Biochemist: The target is a surface antigen domain-containing protein from Bosea, and the binder is a nanobody. Residues are numbered sequentially along each chain, not by an antibody scheme.
Target sequence: MPSRGSQKPSALSSLAAELGPEDLRRADGAMAVALDPQGNGASVSWDNPQSGSKGSFTPVGGPFLRSDEICRAFVAAVQTQTKPAKLQGMACRPSGGEWAVKDVKPWKG
Starting binder sequence: EVQLVESGGGLVQAGGSLRLSCVASGIKLMSSFTAWYRQPPGNERDWVATIMMNFEFVADSVKGRFTVSRDNAKNTLYLQMNSLEPEDTATYYCWDYRANIWGQGTLVTVSS

Backbone model:
Amino acid sequence: MPSRGSQKPSALSSLAAELGPEDLRRADGAMAVALDPQGNGASVSWDNPQSGSKGSFTPVGGPFLRSDEICRAFVAAVQTQTKPAKLQGMACRPSGGEWAVKDVKPWKG
Amino acid sequence: EVQLVESGGGLVQAGGSLRLSCVASGIKLMSSFTAWYRQPPGNERDWVATIMMNFEFVADSVKGRFTVSRDNAKNTLYLQMNSLEPEDTATYYCWDYRANIWGQGTLVTVSS
Repeated sequence: MPSRGSQKPSALSSLAAELGPEDLRRADGAMAVALDPQGNGASVSWDNPQSGSKGSFTPVGGPFLRSDEICRAFVAAVQTQTKPAKLQGMACRPSGGEWAVKDVKPWKG
Repeated sequence: EVQLVESGGGLVQAGGSLRLSCVASGIKLMSSFTAWYRQPPGNERDWVATIMMNFEFVADSVKGRFTVSRDNAKNTLYLQMNSLEPEDTATYYCWDYRANIWGQGTLVTVSS
């Protein structure tokens, strides 16, 4: 039986409903690399051979500060077994913390 | 063929204003995400501002002074630069996400 309150929804789950926990873990890892302020701004891909799902994150612009967090805008692509989806959004992390999507919306190509 | 052409650069005194334009052909900017970057003399290209479909962001160094906008009818991206400082001296480039192309750049020189 699933435990109450033990699973956090990824911000991606509302827009790519067919992603499972391992898909989301891989996507979150790729996002963190893509949005890293010390990175070169390149697109970062992820894939899950078990599910067949894959995607990428591409920063669109540089990092910026919002209150006590470092933020960056991105475009994401997700391809599941049913349909590709494209996302636009912003993620932030506190100093020493983890990236979290703050806002995300679908977009058409 | 997709092209981006910047214009509006020039010499301006500190405290002044300029409006840069980036005219696109071969793509519709309203269907993409577009950004302004700048390259100060002898330095790396730095991000300035991004316009997406639902979001607009600016770099901290220009927040409150620069505004990005788009005119869909003219297929043109704008950068309104106010309260210019000598540190804003750079060649300004526009970039389009979908086409992954850059314009040729327009030079802005801010004198003290």
How does the starting design sit?

Structural biologist: All three CDR loops and some framework touch the target. From CDR1, Phe33 lies against target residues Val75, Gln88 and Trp107. In CDR3, Tyr97 covers Thr58, Val75 and Trp107, Arg98 rests on Trp107 and Gly109, and Trp95 meets Val60. In CDR2, the side chain of Thr50 hydrogen-bonds to the backbone of Val60, Asn54 bonds to Gln88, Phe55 spans Gln88, Asp103 and Lys105, and Phe57 covers Phe64, Ala73 and Met90. Framework residues Trp47 and Asp60 hold the edge near Phe64. Structures and binding changes alike are computed predictions; no measurement has confirmed them.

Biochemist: The first trial is F33P/Y97H, at two positions that share Val75 and Trp107. What happens to the affinity of the binder for the target?

Structural biologist: Predicted affinity increases, so the pair becomes the reference. Pro33 now touches Val60 and Trp107, His97 keeps Tyr97's contacts and adds Val60, and the backbone of Ser31 gains a hydrogen bond to Trp107. Histidine is smaller than tyrosine but still aromatic, which may suit Trp107. The two changes can't be credited separately.

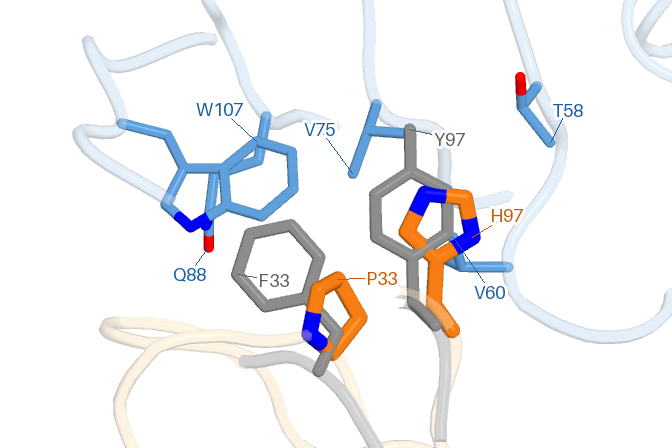
Close-up of F33P and Y97H near target residues Thr58, Val60, Val75, Gln88 and Trp107, with the old side chains gray, the new ones orange and the target's residues blue. These views use one predicted model apiece and draw its polar contacts as dashes; the text follows the consensus of the predictions, so the two can differ.

Biochemist: Next comes S32P/F57Y. Ser32 only grazes Trp107, while Phe57 covers Phe64, Ala73 and Met90. If we swap these in, does the binder hold onto the target any differently?

Structural biologist: Yes, it is predicted to lose hold, and by a large margin. The reference stays. The model doesn't settle on a placement for the new side chains, so there are no contacts to interpret. Proline's rigid ring may disturb the loop at 32, but Tyr57 could share the blame.

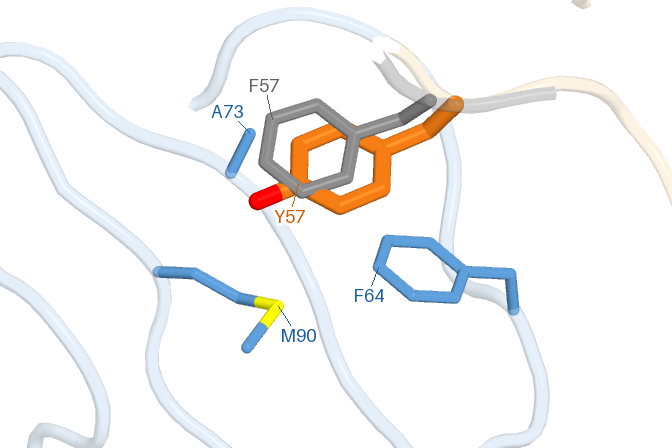
Close-up of F57Y with target residues Phe64, Ala73 and Met90.

Biochemist: Now S31P/H97S. Ser31 offers its backbone to Trp107, and His97 covers Thr58, Val60, Val75 and Trp107. Does this variant bind more tightly than the reference?

Structural biologist: No; binding is predicted to be far weaker, and the reference is kept. Pro31 rests on Trp107 and makes a backbone hydrogen bond to Gln88 instead. Ser97 just brushes Val60 and Trp107, and Asp60 loses Phe64. Serine is probably too small, and lacks the aromatic ring, to replace histidine here, though Pro31 may contribute.

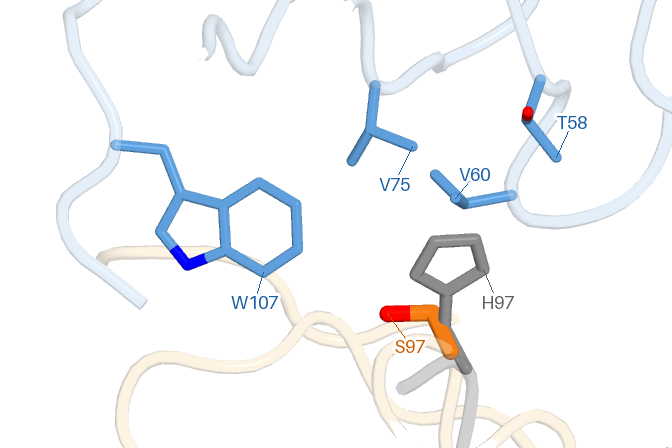
Close-up of H97S with target residues Thr58, Val60, Val75 and Trp107.

Biochemist: What about W95Y/H97L? Trp95 sits on Val60, next to His97's broad contact area. How does the affinity respond?

Structural biologist: Predicted affinity decreases, so the reference is unchanged. Tyr95 finds no lasting contact and Leu97 reaches only Val75. Around them, Pro33 leaves Val60 and Thr50 loses its hydrogen bond to the Val60 backbone. Leucine is greasy but not aromatic, which may be why it can't stand in for histidine; Tyr95 clouds the comparison.

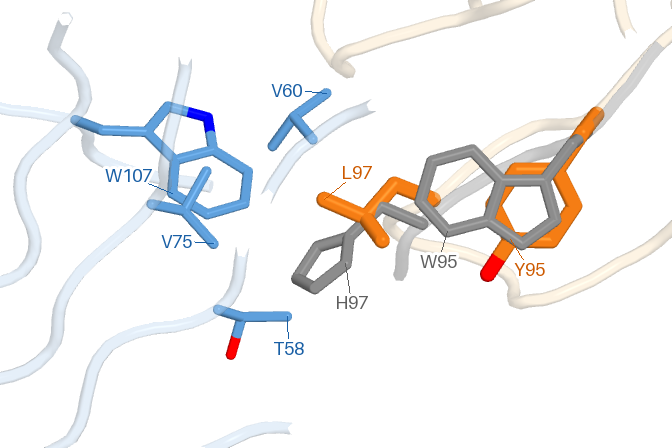
Close-up of W95Y and H97L with target residues Thr58, Val60, Val75 and Trp107.

Biochemist: Then K28D/F55I. Lys28 has no stable contact with the target, and Phe55 in the reference lies on Asp103 and Lys105. If we swap in this variant, does the binder hold on any differently?

Structural biologist: Not really; the prediction is about the same, and the reference stays. Asp28 remains clear of the target, and Ile55 only skims Asp103. Met53 picks up Gly89, but Thr50 and Trp95 no longer press on Val60, and His97 leaves Thr58. On contacts alone I would expect a loss, so they don't explain this result.

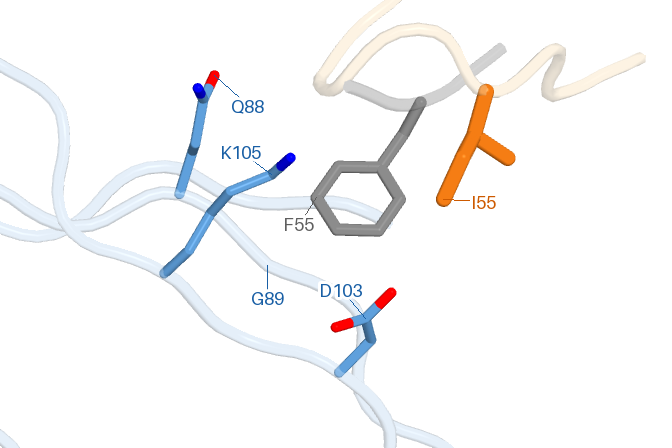
Close-up of F55I with target residues Gln88, Gly89, Asp103 and Lys105.

Biochemist: P33T/N54R comes next. Pro33 touches Val60 and Trp107, and Asn54 lightly meets Gln88 and Lys105. Does it bind more tightly than the reference?

Structural biologist: No; it is predicted to be much weaker, and the reference holds. Neither new side chain is placed reliably. One plausible reason is charge: Arg54 would bring a positive group towards the target's positive Lys105. Thr33 may also matter.

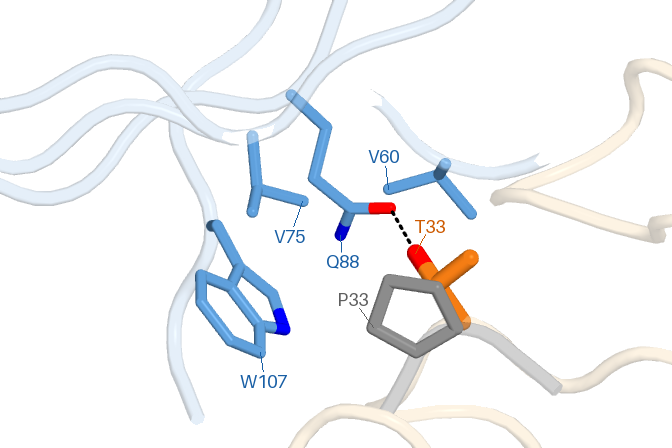
Close-up of P33T with target residues Val60, Val75, Gln88 and Trp107.

Biochemist: Consider T50V/M52F. What do those residues do now, and what becomes of the affinity?

Structural biologist: Thr50 presses on Val60 and its side chain hydrogen-bonds to that residue's backbone; Met52 covers Val60, Gln88 and Gly89. With the swap, predicted affinity decreases sharply, so the reference stands. The new side chains have no dependable placement. Valine lacks threonine's hydroxyl and cannot make that hydrogen bond, a likely part of the cost, while Phe52's share is unknown.

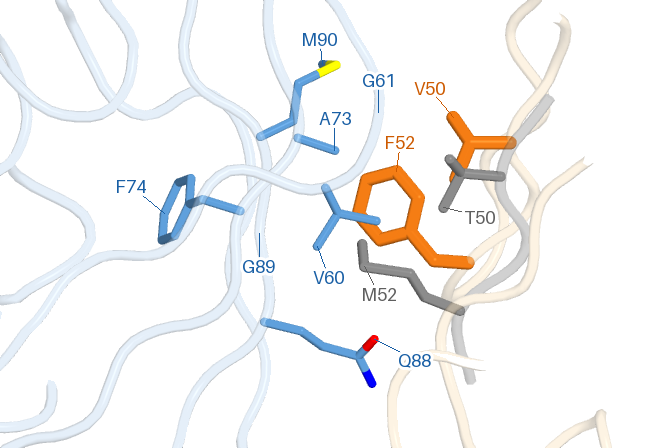
Close-up of T50V and M52F with target residues Val60, Gly61, Ala73, Phe74, Gln88, Gly89 and Met90.

Biochemist: S31D/V58I is a quieter pair: Ser31 has its backbone bond to Trp107, and Val58 merely grazes Phe64. Does the binder hold on any differently?

Structural biologist: Not noticeably; it is predicted to match the reference, which we keep. Asp31 gives up the backbone bond and only skims Trp107 and Gly109, while Ile58 grazes Phe64 just as valine did. Perhaps that one bond adds little by itself, unless Ile58 offsets its loss.

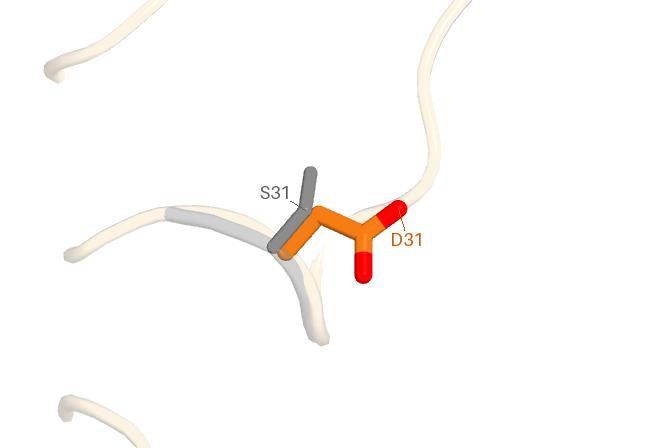
Close-up of S31D, with no target residue close enough to be drawn.

Biochemist: F57Y returns, now as S32V/F57Y. Phe57 still covers Phe64, Ala73 and Met90, and Ser32 still only grazes Trp107. Does this version bind more tightly than the reference?

Structural biologist: No; binding is predicted to be weaker, and the reference remains. Tyr57 keeps all three of phenylalanine's contacts, and Val32 still grazes Trp107. The losses are around Val60, where Thr50's hydrogen bond and the contacts of Trp95 and His97 disappear. The contacts don't show which change causes that.

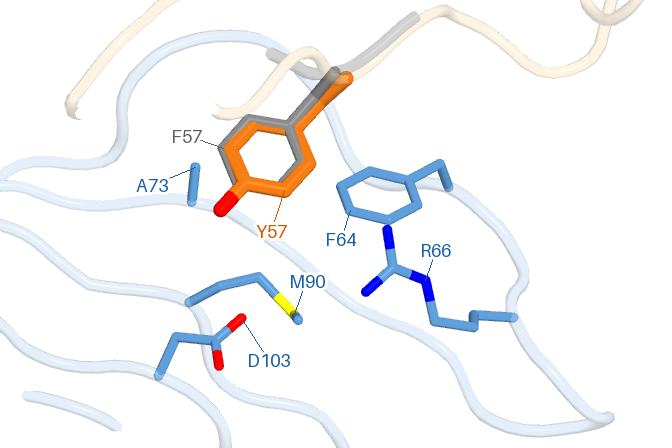
Close-up of F57Y with target residues Phe64, Arg66, Ala73, Met90 and Asp103.

Biochemist: Now T50S/N54Y. Thr50 both bonds to and presses on Val60, and Asn54 has only light contact with Gln88 and Lys105. What is the effect on affinity?

Structural biologist: Predicted affinity decreases, and the reference is retained. Tyr54 does gain ground, with a backbone hydrogen bond to Gln88 and a firm contact on Lys105. But Ser50 only skims Val60 and Gly61, and Trp95 and His97 both leave Val60. Serine keeps a hydroxyl but is smaller than threonine, so it may fill this spot poorly.

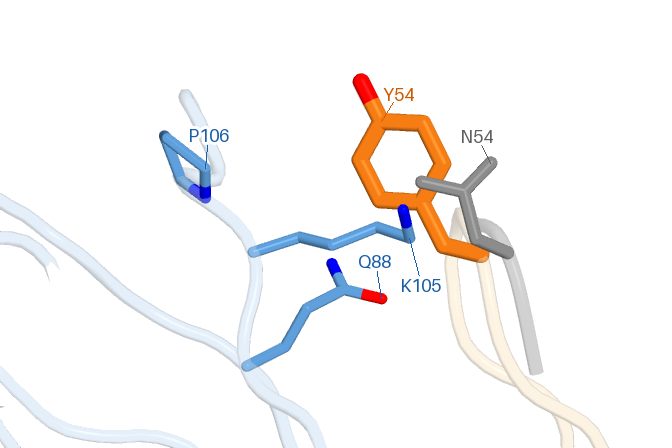
Close-up of N54Y with target residues Gln88, Lys105 and Pro106.

Biochemist: S31A/F57R puts a charged side chain where Phe57 covers Phe64, Ala73 and Met90. Ser31 contributes its backbone bond to Trp107. Does the binder's hold change?

Structural biologist: Not by prediction; it is about level, so the reference stays. Arg57 keeps only Phe64, but Phe55 moves onto Ala73 and Met90. Ala31 bonds through its backbone to Gln88 and Trp107, and Arg98 gains Trp107. Against that, Asp60 leaves Leu65 and His97 leaves Val60. Gains and losses may simply balance.

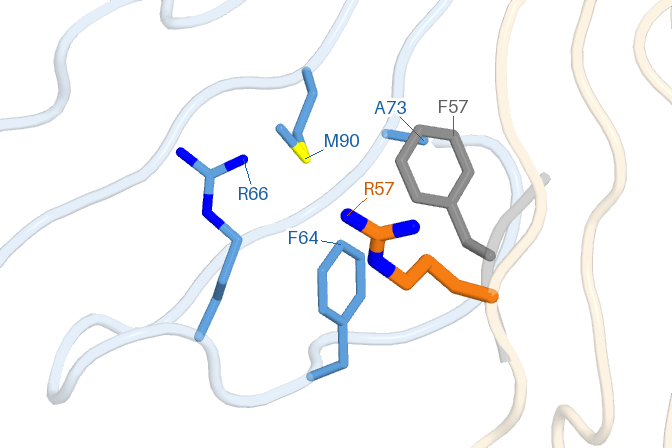
Close-up of F57R with target residues Phe64, Arg66, Ala73 and Met90.

Biochemist: T50V again, this time as T50V/N54K. The residues being replaced have the same roles as before. Does this variant bind more tightly than the reference?

Structural biologist: No; it is predicted to be far weaker, and the reference is unchanged. Val50 still presses on Val60 but without the hydrogen bond, and Trp95 and His97 lose Val60. Lys54 sits close to the target's Lys105, like charge facing like. Both the missing bond and the repulsion probably hurt.

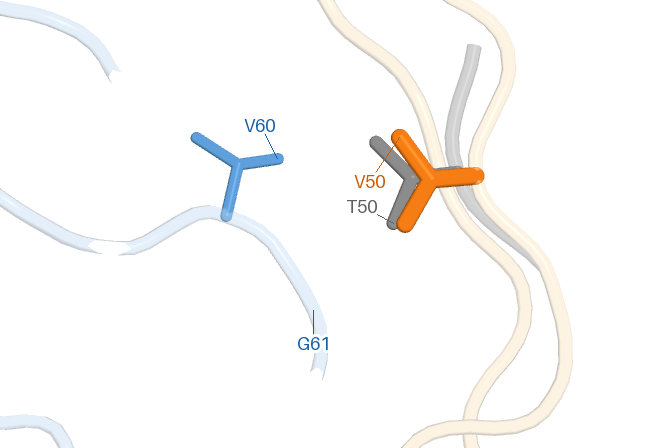
Close-up of T50V with target residues Val60 and Gly61.

Biochemist: S31V/T50I affects Ser31's backbone bond to Trp107 and Thr50's hold on Val60. How does affinity respond?

Structural biologist: Predicted affinity drops heavily, and the reference stays in place. Neither new side chain has a trustworthy position. Isoleucine, like valine, has no hydroxyl to bond with the Val60 backbone, which may explain part of the loss; Val31 could add to it.

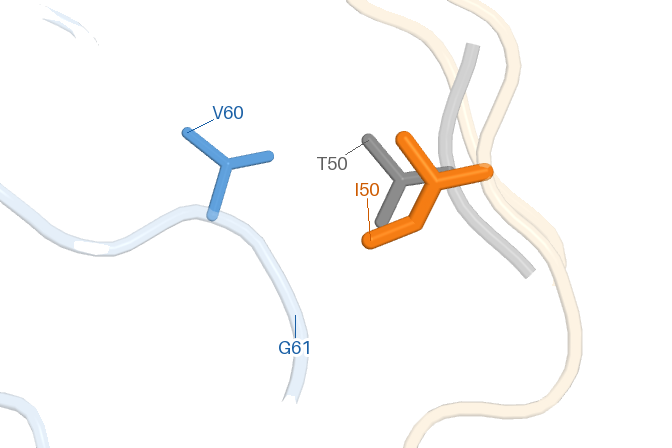
Close-up of T50I with target residues Val60 and Gly61.

Biochemist: Next, S31K/F55V. Ser31 bonds through its backbone to Trp107, and Phe55 lies on Asp103 and Lys105. If we swap these in, is the hold any different?

Structural biologist: Yes, it is predicted to hold on better, so Lys31 and Val55 join Pro33 and His97 in the reference. Lys31 keeps the same backbone bond, while Val55 has no lasting contact. The listed contacts therefore don't explain the gain, and it can't be assigned to either change.

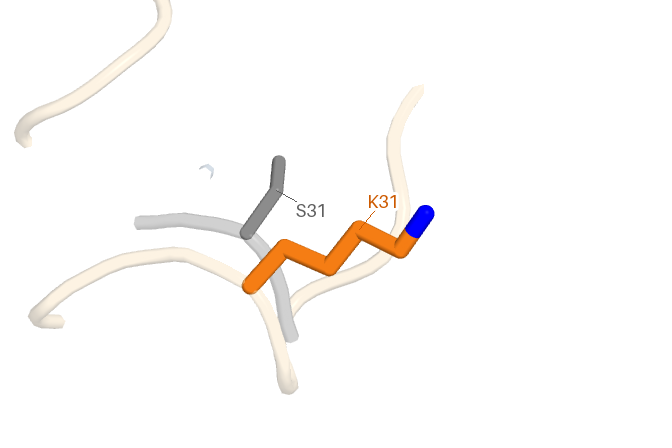
Close-up of S31K, with no target residue close enough to be drawn.

Biochemist: V55F/F57V restores the original phenylalanine at 55 and shrinks the one at 57, which covers Phe64, Ala73 and Met90. Does it bind more tightly than the reference?

Structural biologist: Yes, it is predicted to bind more tightly, and both changes are carried forward. Phe55 now covers Ala73, Gly89 and Met90, while Val57 keeps Phe64. Lys31 adds a backbone bond to Gln88, Pro33 reaches Gln88, and Met52 reaches Ala73. The smaller Val57 may leave room for Phe55 on this greasy patch.

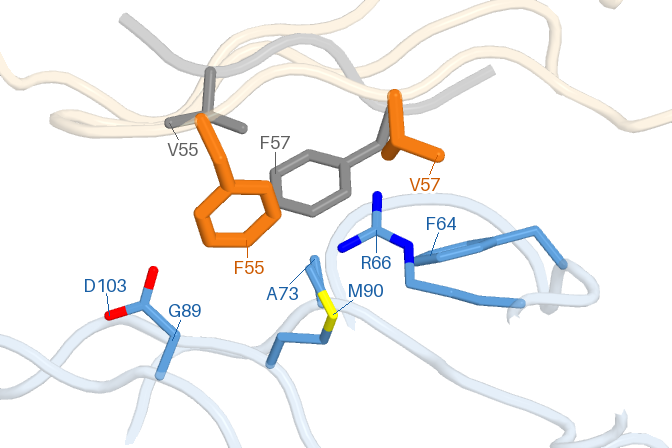
Close-up of V55F and F57V with target residues Phe64, Arg66, Ala73, Gly89, Met90 and Asp103.

Biochemist: And P33V/F55A? In the new reference Pro33 touches Val60, Val75, Gln88 and Trp107, and Phe55 covers Ala73, Gly89 and Met90. What happens to affinity?

Structural biologist: Predicted affinity decreases by a wide margin, so the reference is kept. Val33 holds only Val60, and Ala55 touches nothing lasting. Lys31's bond to Gln88, Met52's contact with Val60 and Asn54's hydrogen bond to Asp103 go too. Alanine is probably too small to cover what Phe55 covers, though Val33 also gives up contacts.

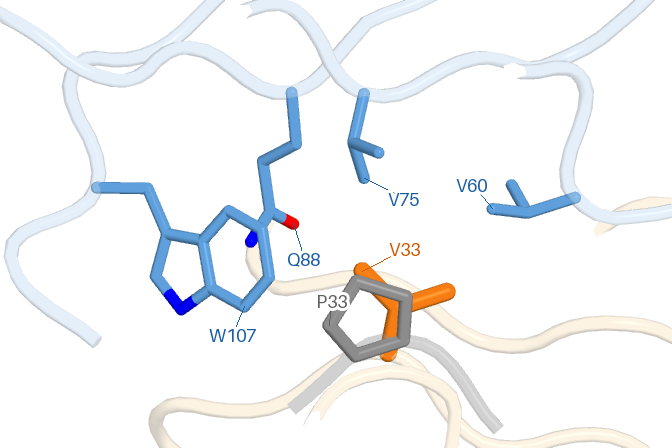
Close-up of P33V with target residues Val60, Val75, Gln88 and Trp107.

Biochemist: That was the last trial. Which design is best overall?

Structural biologist: The reference as it now stands, with S31K/F33P/F57V/Y97H relative to the start. It is predicted to bind far better than the starting design, and its modelled interface is confident.
Best design sequence: EVQLVESGGGLVQAGGSLRLSCVASGIKLMKSPTAWYRQPPGNERDWVATIMMNFEVVADSVKGRFTVSRDNAKNTLYLQMNSLEPEDTATYYCWDHRANIWGQGTLVTVSS

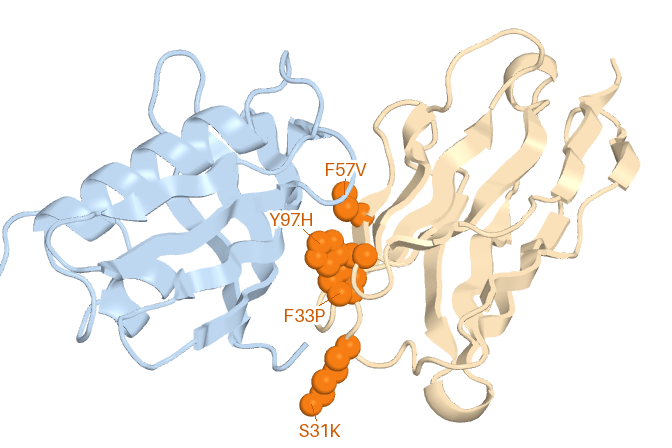
The whole final complex, with the target pale blue, the binder pale orange and the side chains that differ from the start shown as orange spheres.

Biochemist: So what does this target want from a binder?

Structural biologist: The predictions favor a small hydroxyl-bearing side chain at 50, specifically threonine, which bonds to the Val60 backbone and presses on that residue. Valine, isoleucine and serine all appear in losing pairs. At 97 they favor an aromatic ring beside Val75 and Trp107: histidine is in the best design, and serine and leucine come with losses. Proline at 33 spans the same region, and threonine and valine there fare badly, always with a partner change.

Biochemist: And the rest of CDR2?

Structural biologist: Positions 55 and 57 work together. Phe55 over Ala73, Gly89 and Met90, with a compact Val57 on Phe64, is the favored arrangement, but 55 tolerates other greasy residues in some settings. At 54, keep asparagine, near Asp103 and Lys105; avoid lysine or arginine, whose positive charge would face Lys105. Position 31 is more forgiving: its backbone does the bonding, lysine is in the best design, and aspartate and alanine come out neutral, though proline and valine sit in losing pairs. Because the changes came in pairs, treat each of these as a lead, not a rule.